# Fitting a nanobody to an Fe-S cluster protector protein

The site on this Fe-S cluster protector protein, from a Chloroflexota bacterium, mixes short strands, loops and helical residues, with greasy side chains beside polar ones and exposed backbone. A binder must cover the nonpolar patches while replacing the hydrogen bonds it takes from water. All structures and binding effects here are computed, and none is an experimental finding.

Target sequence: MGGGVRSEGPAVSVCSPAASDMSSIVCVRCGRIAEPMSEPPTGGPLGRQVQASVCPDCWAEWREVSGRVIAHYGLNMGNPDHRHQLRELMKEFLNLASGHQDQAGQ

Starting nanobody: EVQLVESGGGLVQAGESLRLSCAASGSIGRSYNGGWYRQPPGKQREGVAAINYAGITNYAESVKGRFAISKANAKNTVYLQMNSLRPEDTAVYYCKVFDDSGLYWGQGTQVTVSS

Numbering runs sequentially along each chain, without an antibody scheme. Initially, the binder's framework residues Y37, Q44, R45, G47 and W105 lie along target D21 to V26, while its CDR2 and CDR3 loops reach further across the site. Each round modifies the incumbent, the best design so far, and is compared with it.

1. What does D100W+G102L+L103F do in the binder's CDR3? The variant is a poorer predicted binder and is dropped. Binder D100 only grazes target A97, S98 and G99, while G102 skims target Q49 and L103 rests on it. The bulkier replacements may crowd this edge, but no reliable pose emerges to show that.

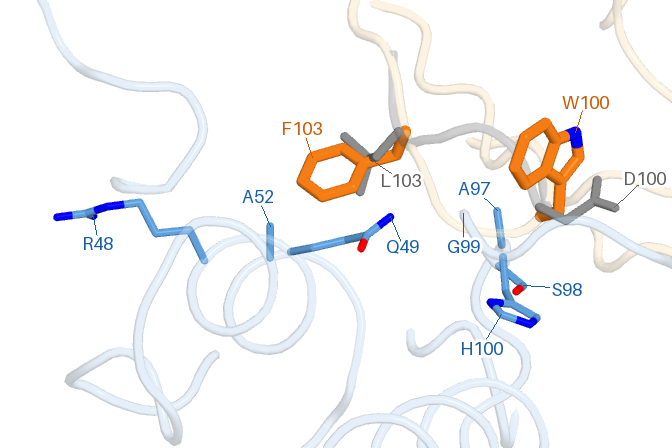
D100W+L103F overlaid on the earlier pose near target Q49, A97 and S98, with old side chains gray, new ones orange and target residues blue. These views use one predicted model apiece and draw its polar contacts as dashes; a bond that most other predictions lack is treated as absent in the text.

2. How does K96Y+D100T fare? It is computed to be unfavorable, so the starting design stays. Binder K96 donates a hydrogen bond to the backbone of target A52, whereas D100 contributes little contact. Losing the lysine's flexible amine could matter, though the variant's placement is too uncertain to tell.

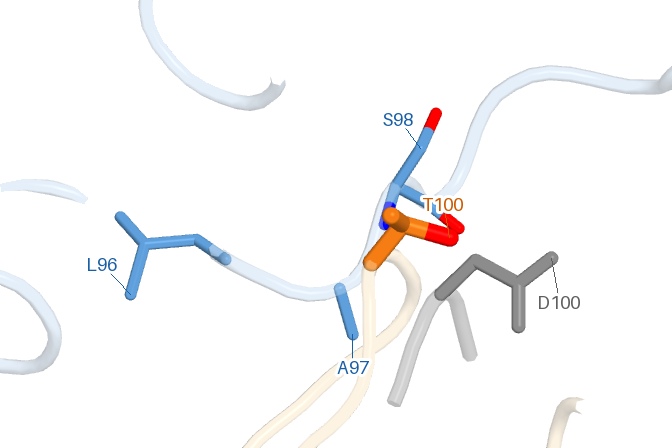
D100T overlaid on the earlier pose beside target L96, A97 and S98.

3. What follows from Y32F+F98Y? This is a better predicted binder and becomes the incumbent. Binder F98 lies against target V28 and L96; tyrosine keeps the V28 contact and hydrogen-bonds to its backbone. The pose shifts: binder Y37 gains packing on target V26, N58 meets target R32, and R45 bonds backbone to backbone with target D21. Binder R45, K96 and L103 lose their contacts with target M22, A52 and Q49, respectively. Binder position 32 has no steady contact either way, so the new hydroxyl is the likelier cause, though it is not tested alone.

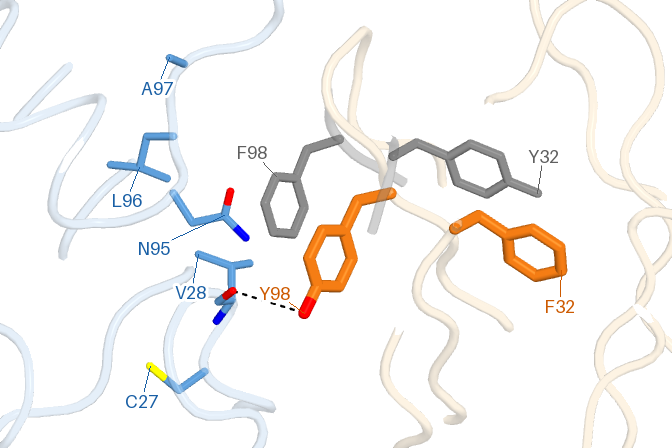
Y32F+F98Y with target V28, N95 and L96.

4. Where does Y98I+S101Y leave the design? It is a much poorer predicted binder, with no dependable pose, and is discarded. Isoleucine cannot reproduce binder Y98's hydrogen bond to target V28. The other change enlarges a serine that only brushes target Q101, and either could contribute.

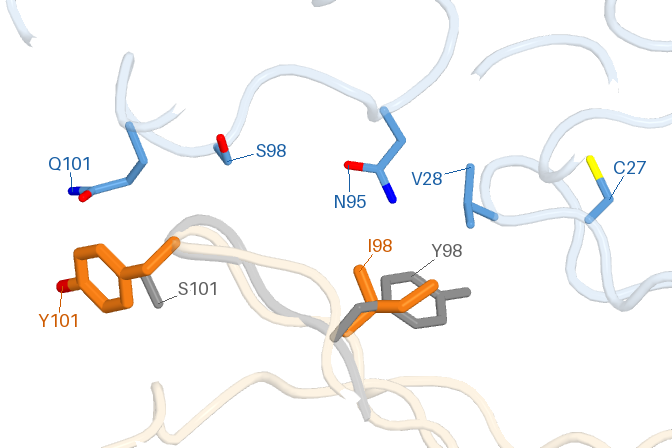
Y98I+S101Y overlaid on the earlier pose near target V28, N95 and Q101.

5. What about S101N alone? Predicted binding is essentially unchanged, and the incumbent stays. Binder S101 grazes target Q101, and asparagine adds only a glancing approach to target S98, as expected of a peripheral position.

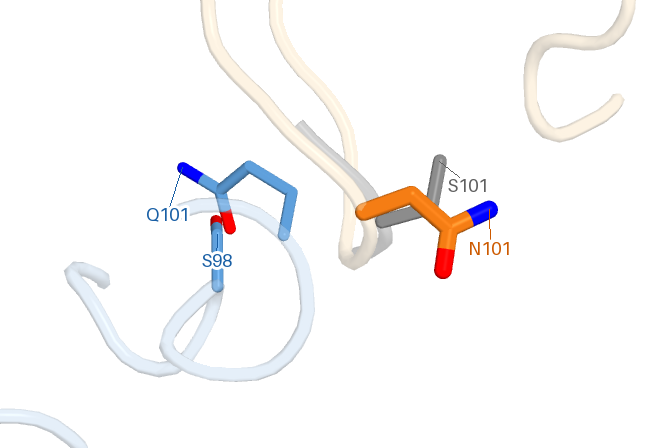
S101N beside target S98 and Q101.

6. How does Y59K+Y98L compare? It is computed to be strongly unfavorable and is set aside. Binder Y59, in CDR2, sits at the fringe of target I33, while Y98 packs and hydrogen-bonds at target V28. Both aromatic rings disappear, and without a credible pose their roles cannot be separated.

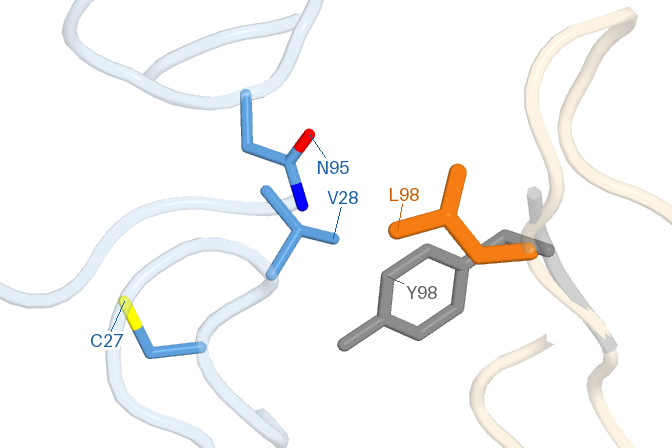
Y98L overlaid on the earlier pose near target C27, V28 and N95.

7. And Y98L+S101P? This is a poorer predicted binder and is not kept. In a shifted pose, binder L98 leaves target V28 for Q49, to which the backbone of binder P101 hydrogen-bonds. Binder K96 regains target A52 and Y53 packs on target N95, but Y37 loses target V26 and N58 loses its hold on target G31 and R32. Binder D100 also approaches target E88, a pairing of like charges that may add to the cost.

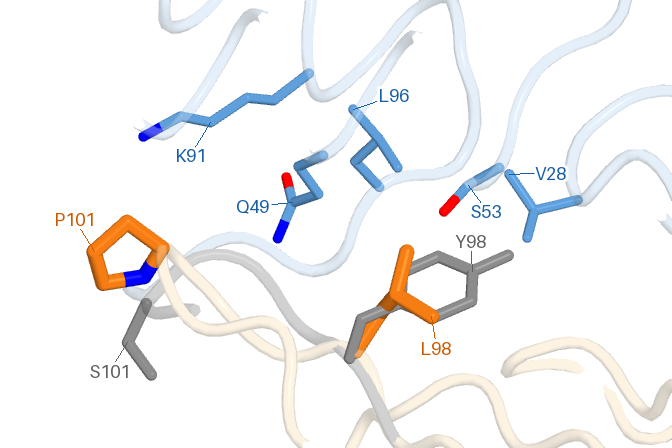
Y98L+S101P, with the old binder overlaid on the new pose, near target V28 and Q49.

8. What is the effect of A50V+S101F? The pair is a far poorer predicted binder, so the incumbent holds. Binder A50 fits against target V26, where a branched valine may lack room; S101 scarcely reaches target Q101. With no trustworthy pose, crowding remains a guess.

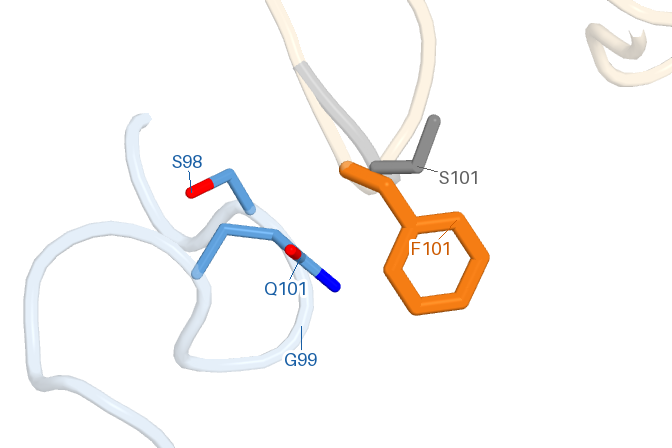
S101F overlaid on the earlier pose near target S98, G99 and Q101.

9. What comes of Y59N+Y98E+G102Y? It is computed to be highly unfavorable and is dropped. Binder Y59 is marginal to target I33, and G102 has no lasting partner. Replacing binder Y98 with glutamate would put a charge beside nonpolar target V28, a plausible penalty, although the complex cannot be placed reliably.

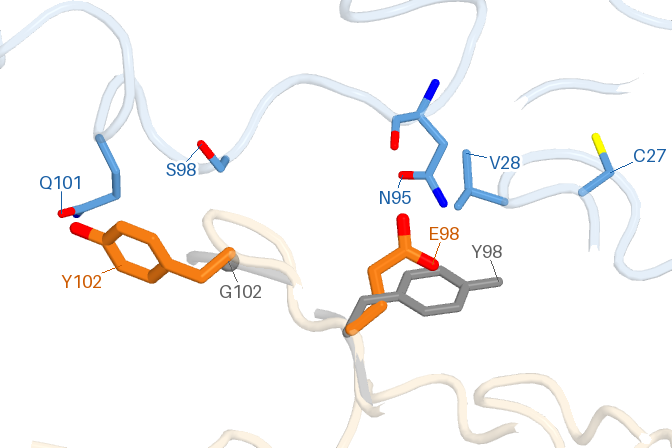
Y98E+G102Y overlaid on the earlier pose near target V28, N95 and Q101.

10. How does Y59L behave alone? It gives a poorer predicted binder, and the tyrosine stays. Both binder side chains merely skim target I33, so the contacts do not explain the loss. The ring may support the binder's own structure.

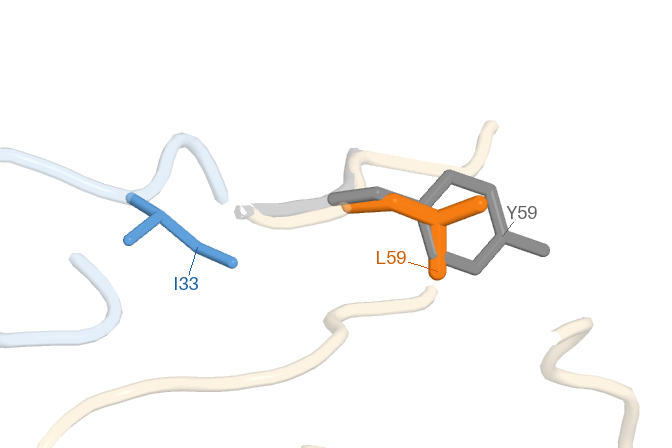
Y59L beside target I33, with the old binder overlaid on the new pose.

11. What happens with D100R+L103E? The pair is computed to be favorable and is carried forward. Binder L103 only grazes target S53, whereas glutamate hydrogen-bonds to target S16, a natural pairing of carboxylate and hydroxyl. Binder R100, like the aspartate, stays loosely beside target A97 and S98. The new bond is the visible gain, but the charge reversal could also help.

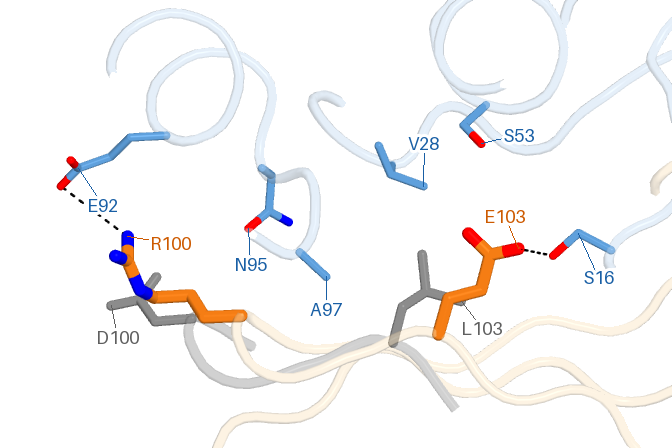
D100R+L103E with target S16, S53 and A97.

12. What does N33M do in CDR1? It yields a better predicted binder and the next incumbent. Binder N33 has no steady contact, while methionine packs against target V28. Since this is the only change, the gain belongs to it, probably because a longer, flexible, nonpolar chain can cover the valine.

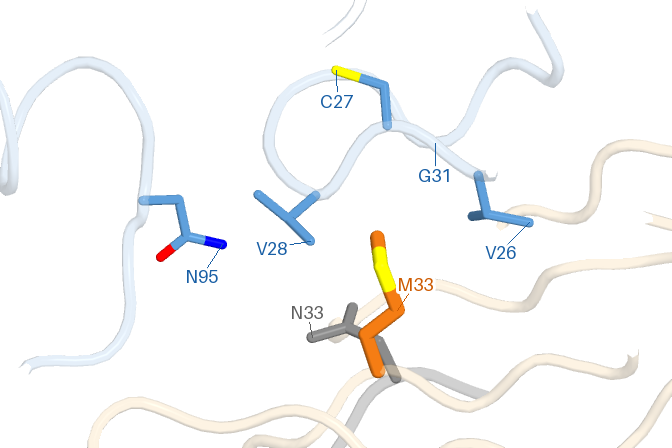
N33M near target V26, V28 and G31.

13. How does I28T+S101Y turn out? It is computed to be about neutral and is not adopted. Binder position 28 makes no persistent contact either way, and Y101 brushes target A97 much as the serine does. Tolerance of this tyrosine points toward Y98I as the problem in round 4, though the backgrounds differ.

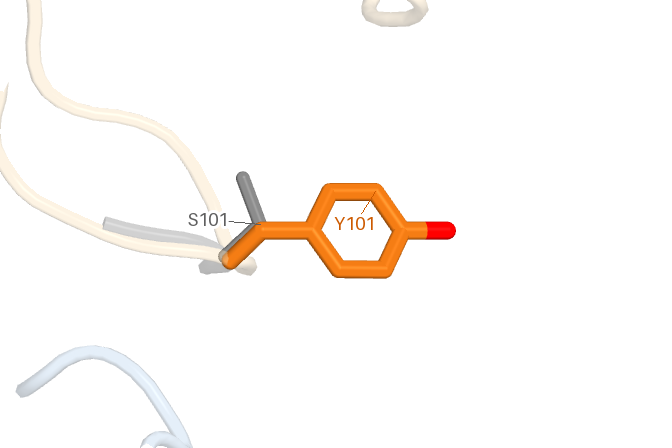
S101Y, with no target residue close enough to be drawn.

14. What results from Y53F+Y59F? Predicted binding hardly moves, and the incumbent remains. Binder F53 still packs on target N95 but lacks the tyrosine's hydrogen bond to it, and F59 still skims target I33. Neither hydroxyl appears essential, and comparison with round 10 suggests that the ring is what matters at binder position 59.

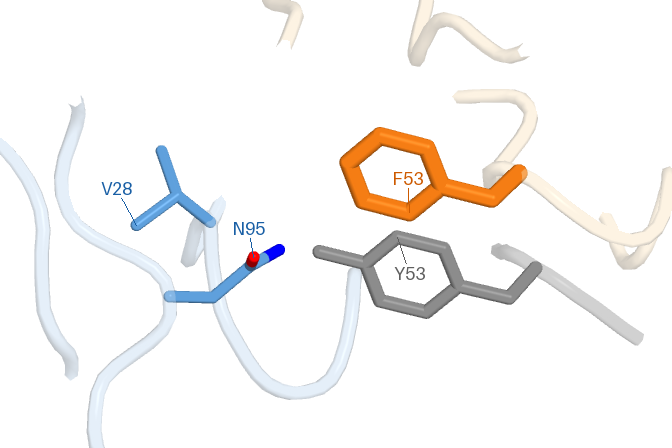
Y53F near target V28 and N95.

15. What about N58G+Y98Q? The variant is a much poorer predicted binder and is dropped. Binder N58 hydrogen-bonds to the backbone of target G31 and packs against G31 and R32; glycine gives up nearly all of this. Binder Y98 by now packs on target V28 and A97 and bonds to the backbones of N95 and A97. Glutamine retains V28 and N95 but loses A97, so both changes remove contacts.

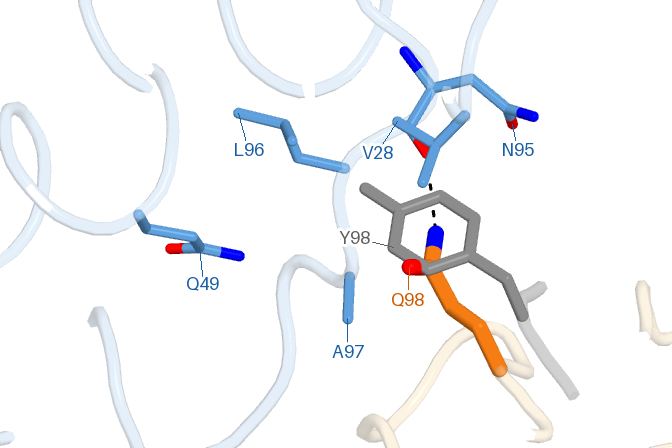
Y98Q with target V28, N95 and A97.

16. How does S31F+A54R+Y98N fare? It is a better predicted binder and takes over as incumbent. Binder N98 keeps the packing on target V28 but gives up the tyrosine's hydrogen bonds and its contact with target A97. Binder position 31, previously without a steady partner, now bonds to target N95 through its backbone, and binder M33 and A50 both gain target G31. Binder position 54 has no steady contact before or after. A smaller residue at 98 may let CDR1 settle closer, but no change is isolated.

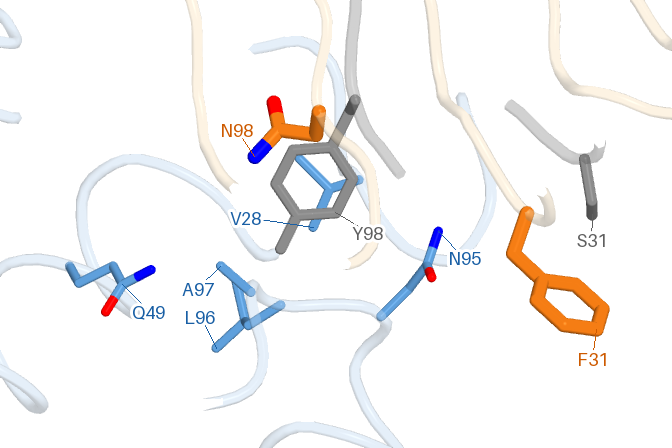
S31F+Y98N near target V28, N95 and A97.

17. What follows from N58K+E103S? It is computed to be strongly unfavorable and is discarded. The changes replace binder N58, which holds target G31 and R32, and E103, which bonds to target S16. Lysine could be repelled by R32 and serine may fall short of S16, but no reliable pose confirms either idea.

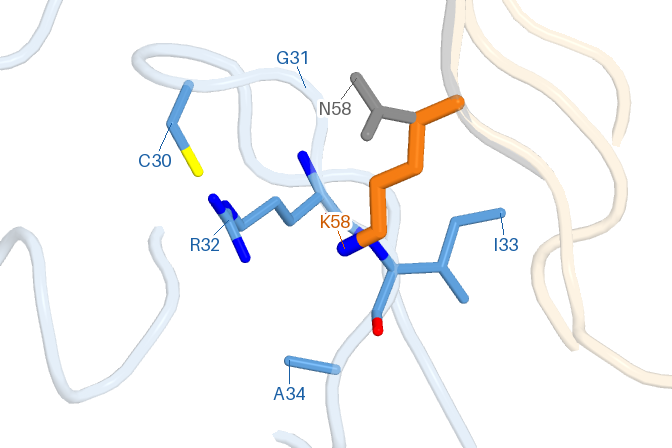
N58K overlaid on the earlier pose near target G31, R32 and I33.

18. Where does F31N+N98V lead? To a poorer predicted binder, leaving the incumbent in place. Binder V98 still packs on target V28, but N31 loses the backbone bond to target N95. Binder M33 and A50 also lose target G31, and E103 loses target S16. Touching V28 is apparently not enough to hold the neighboring contacts together.

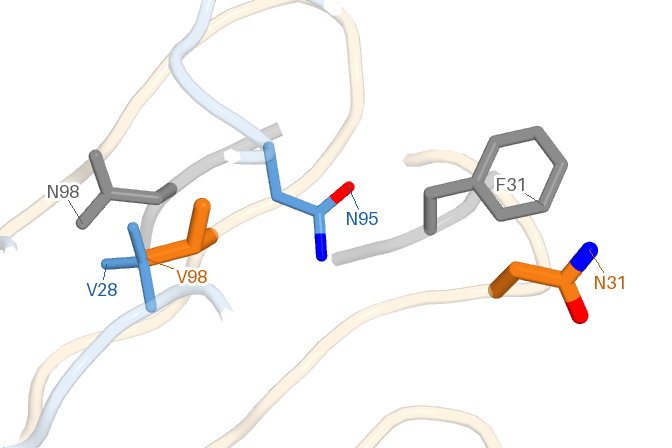
F31N+N98V with target V28 and N95.

19. What is the result of N58F+N98M+E103N? It is computed to be very unfavorable and is not kept. Binder F58 packs across target C30, G31 and R32 but cannot make the asparagine's hydrogen bond. Binder M98 retains target V28, while N103 loses target S16 and only grazes V28. The pose shifts, separating binder F31 from target N95 and M33 from target G31. The added nonpolar surface does not seem to repay the lost polar contacts.

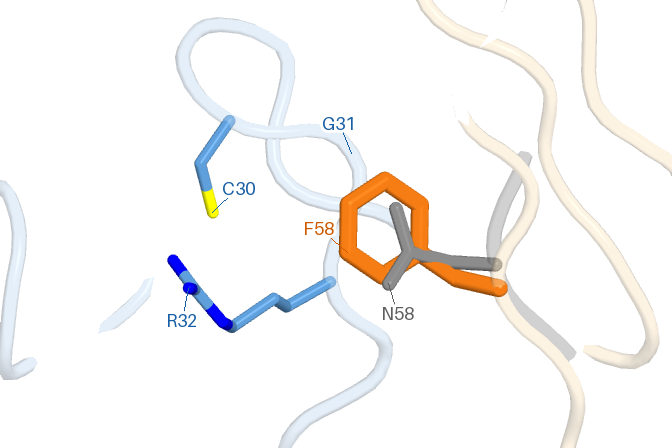
N58F with target C30, G31 and R32.

The best design comes from round 16 and carries S31F+Y32F+N33M+A54R+F98N+D100R+L103E relative to the start. It is a far better predicted binder, with a confidently modelled interface.

Final nanobody: EVQLVESGGGLVQAGESLRLSCAASGSIGRFFMGGWYRQPPGKQREGVAAINYRGITNYAESVKGRFAISKANAKNTVYLQMNSLRPEDTAVYYCKVNDRSGEYWGQGTQVTVSS

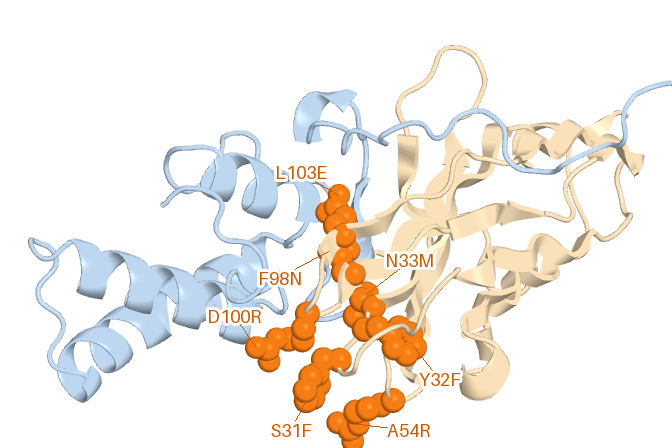
The whole final complex, with the target pale blue, the binder pale orange and side chains that differ from the start as orange spheres.

What does this target want? The predictions favor a framework that follows target S20 to V26, with binder R45 and G47 pairing backbones, Y37 and Q44 both packing and hydrogen-bonding, and W105 covering target P17. Around target V26, V28 and G31, they favor a flexible nonpolar methionine at binder position 33, the clearest single gain, beside a small alanine at 50.

The favored polar anchors are binder N58 on the backbone of target G31, E103 on target S16, and the backbone of F31 on target N95. Binder position 98 fares best as tyrosine or, alongside F31 and R54, as asparagine against target V28. An aromatic ring suits binder position 59, while 101 tolerates some variety.

The predictions discourage replacing binder N58 or E103, enlarging A50, and putting aliphatic or acidic side chains at 98, although all of these are tested only in combination with other changes.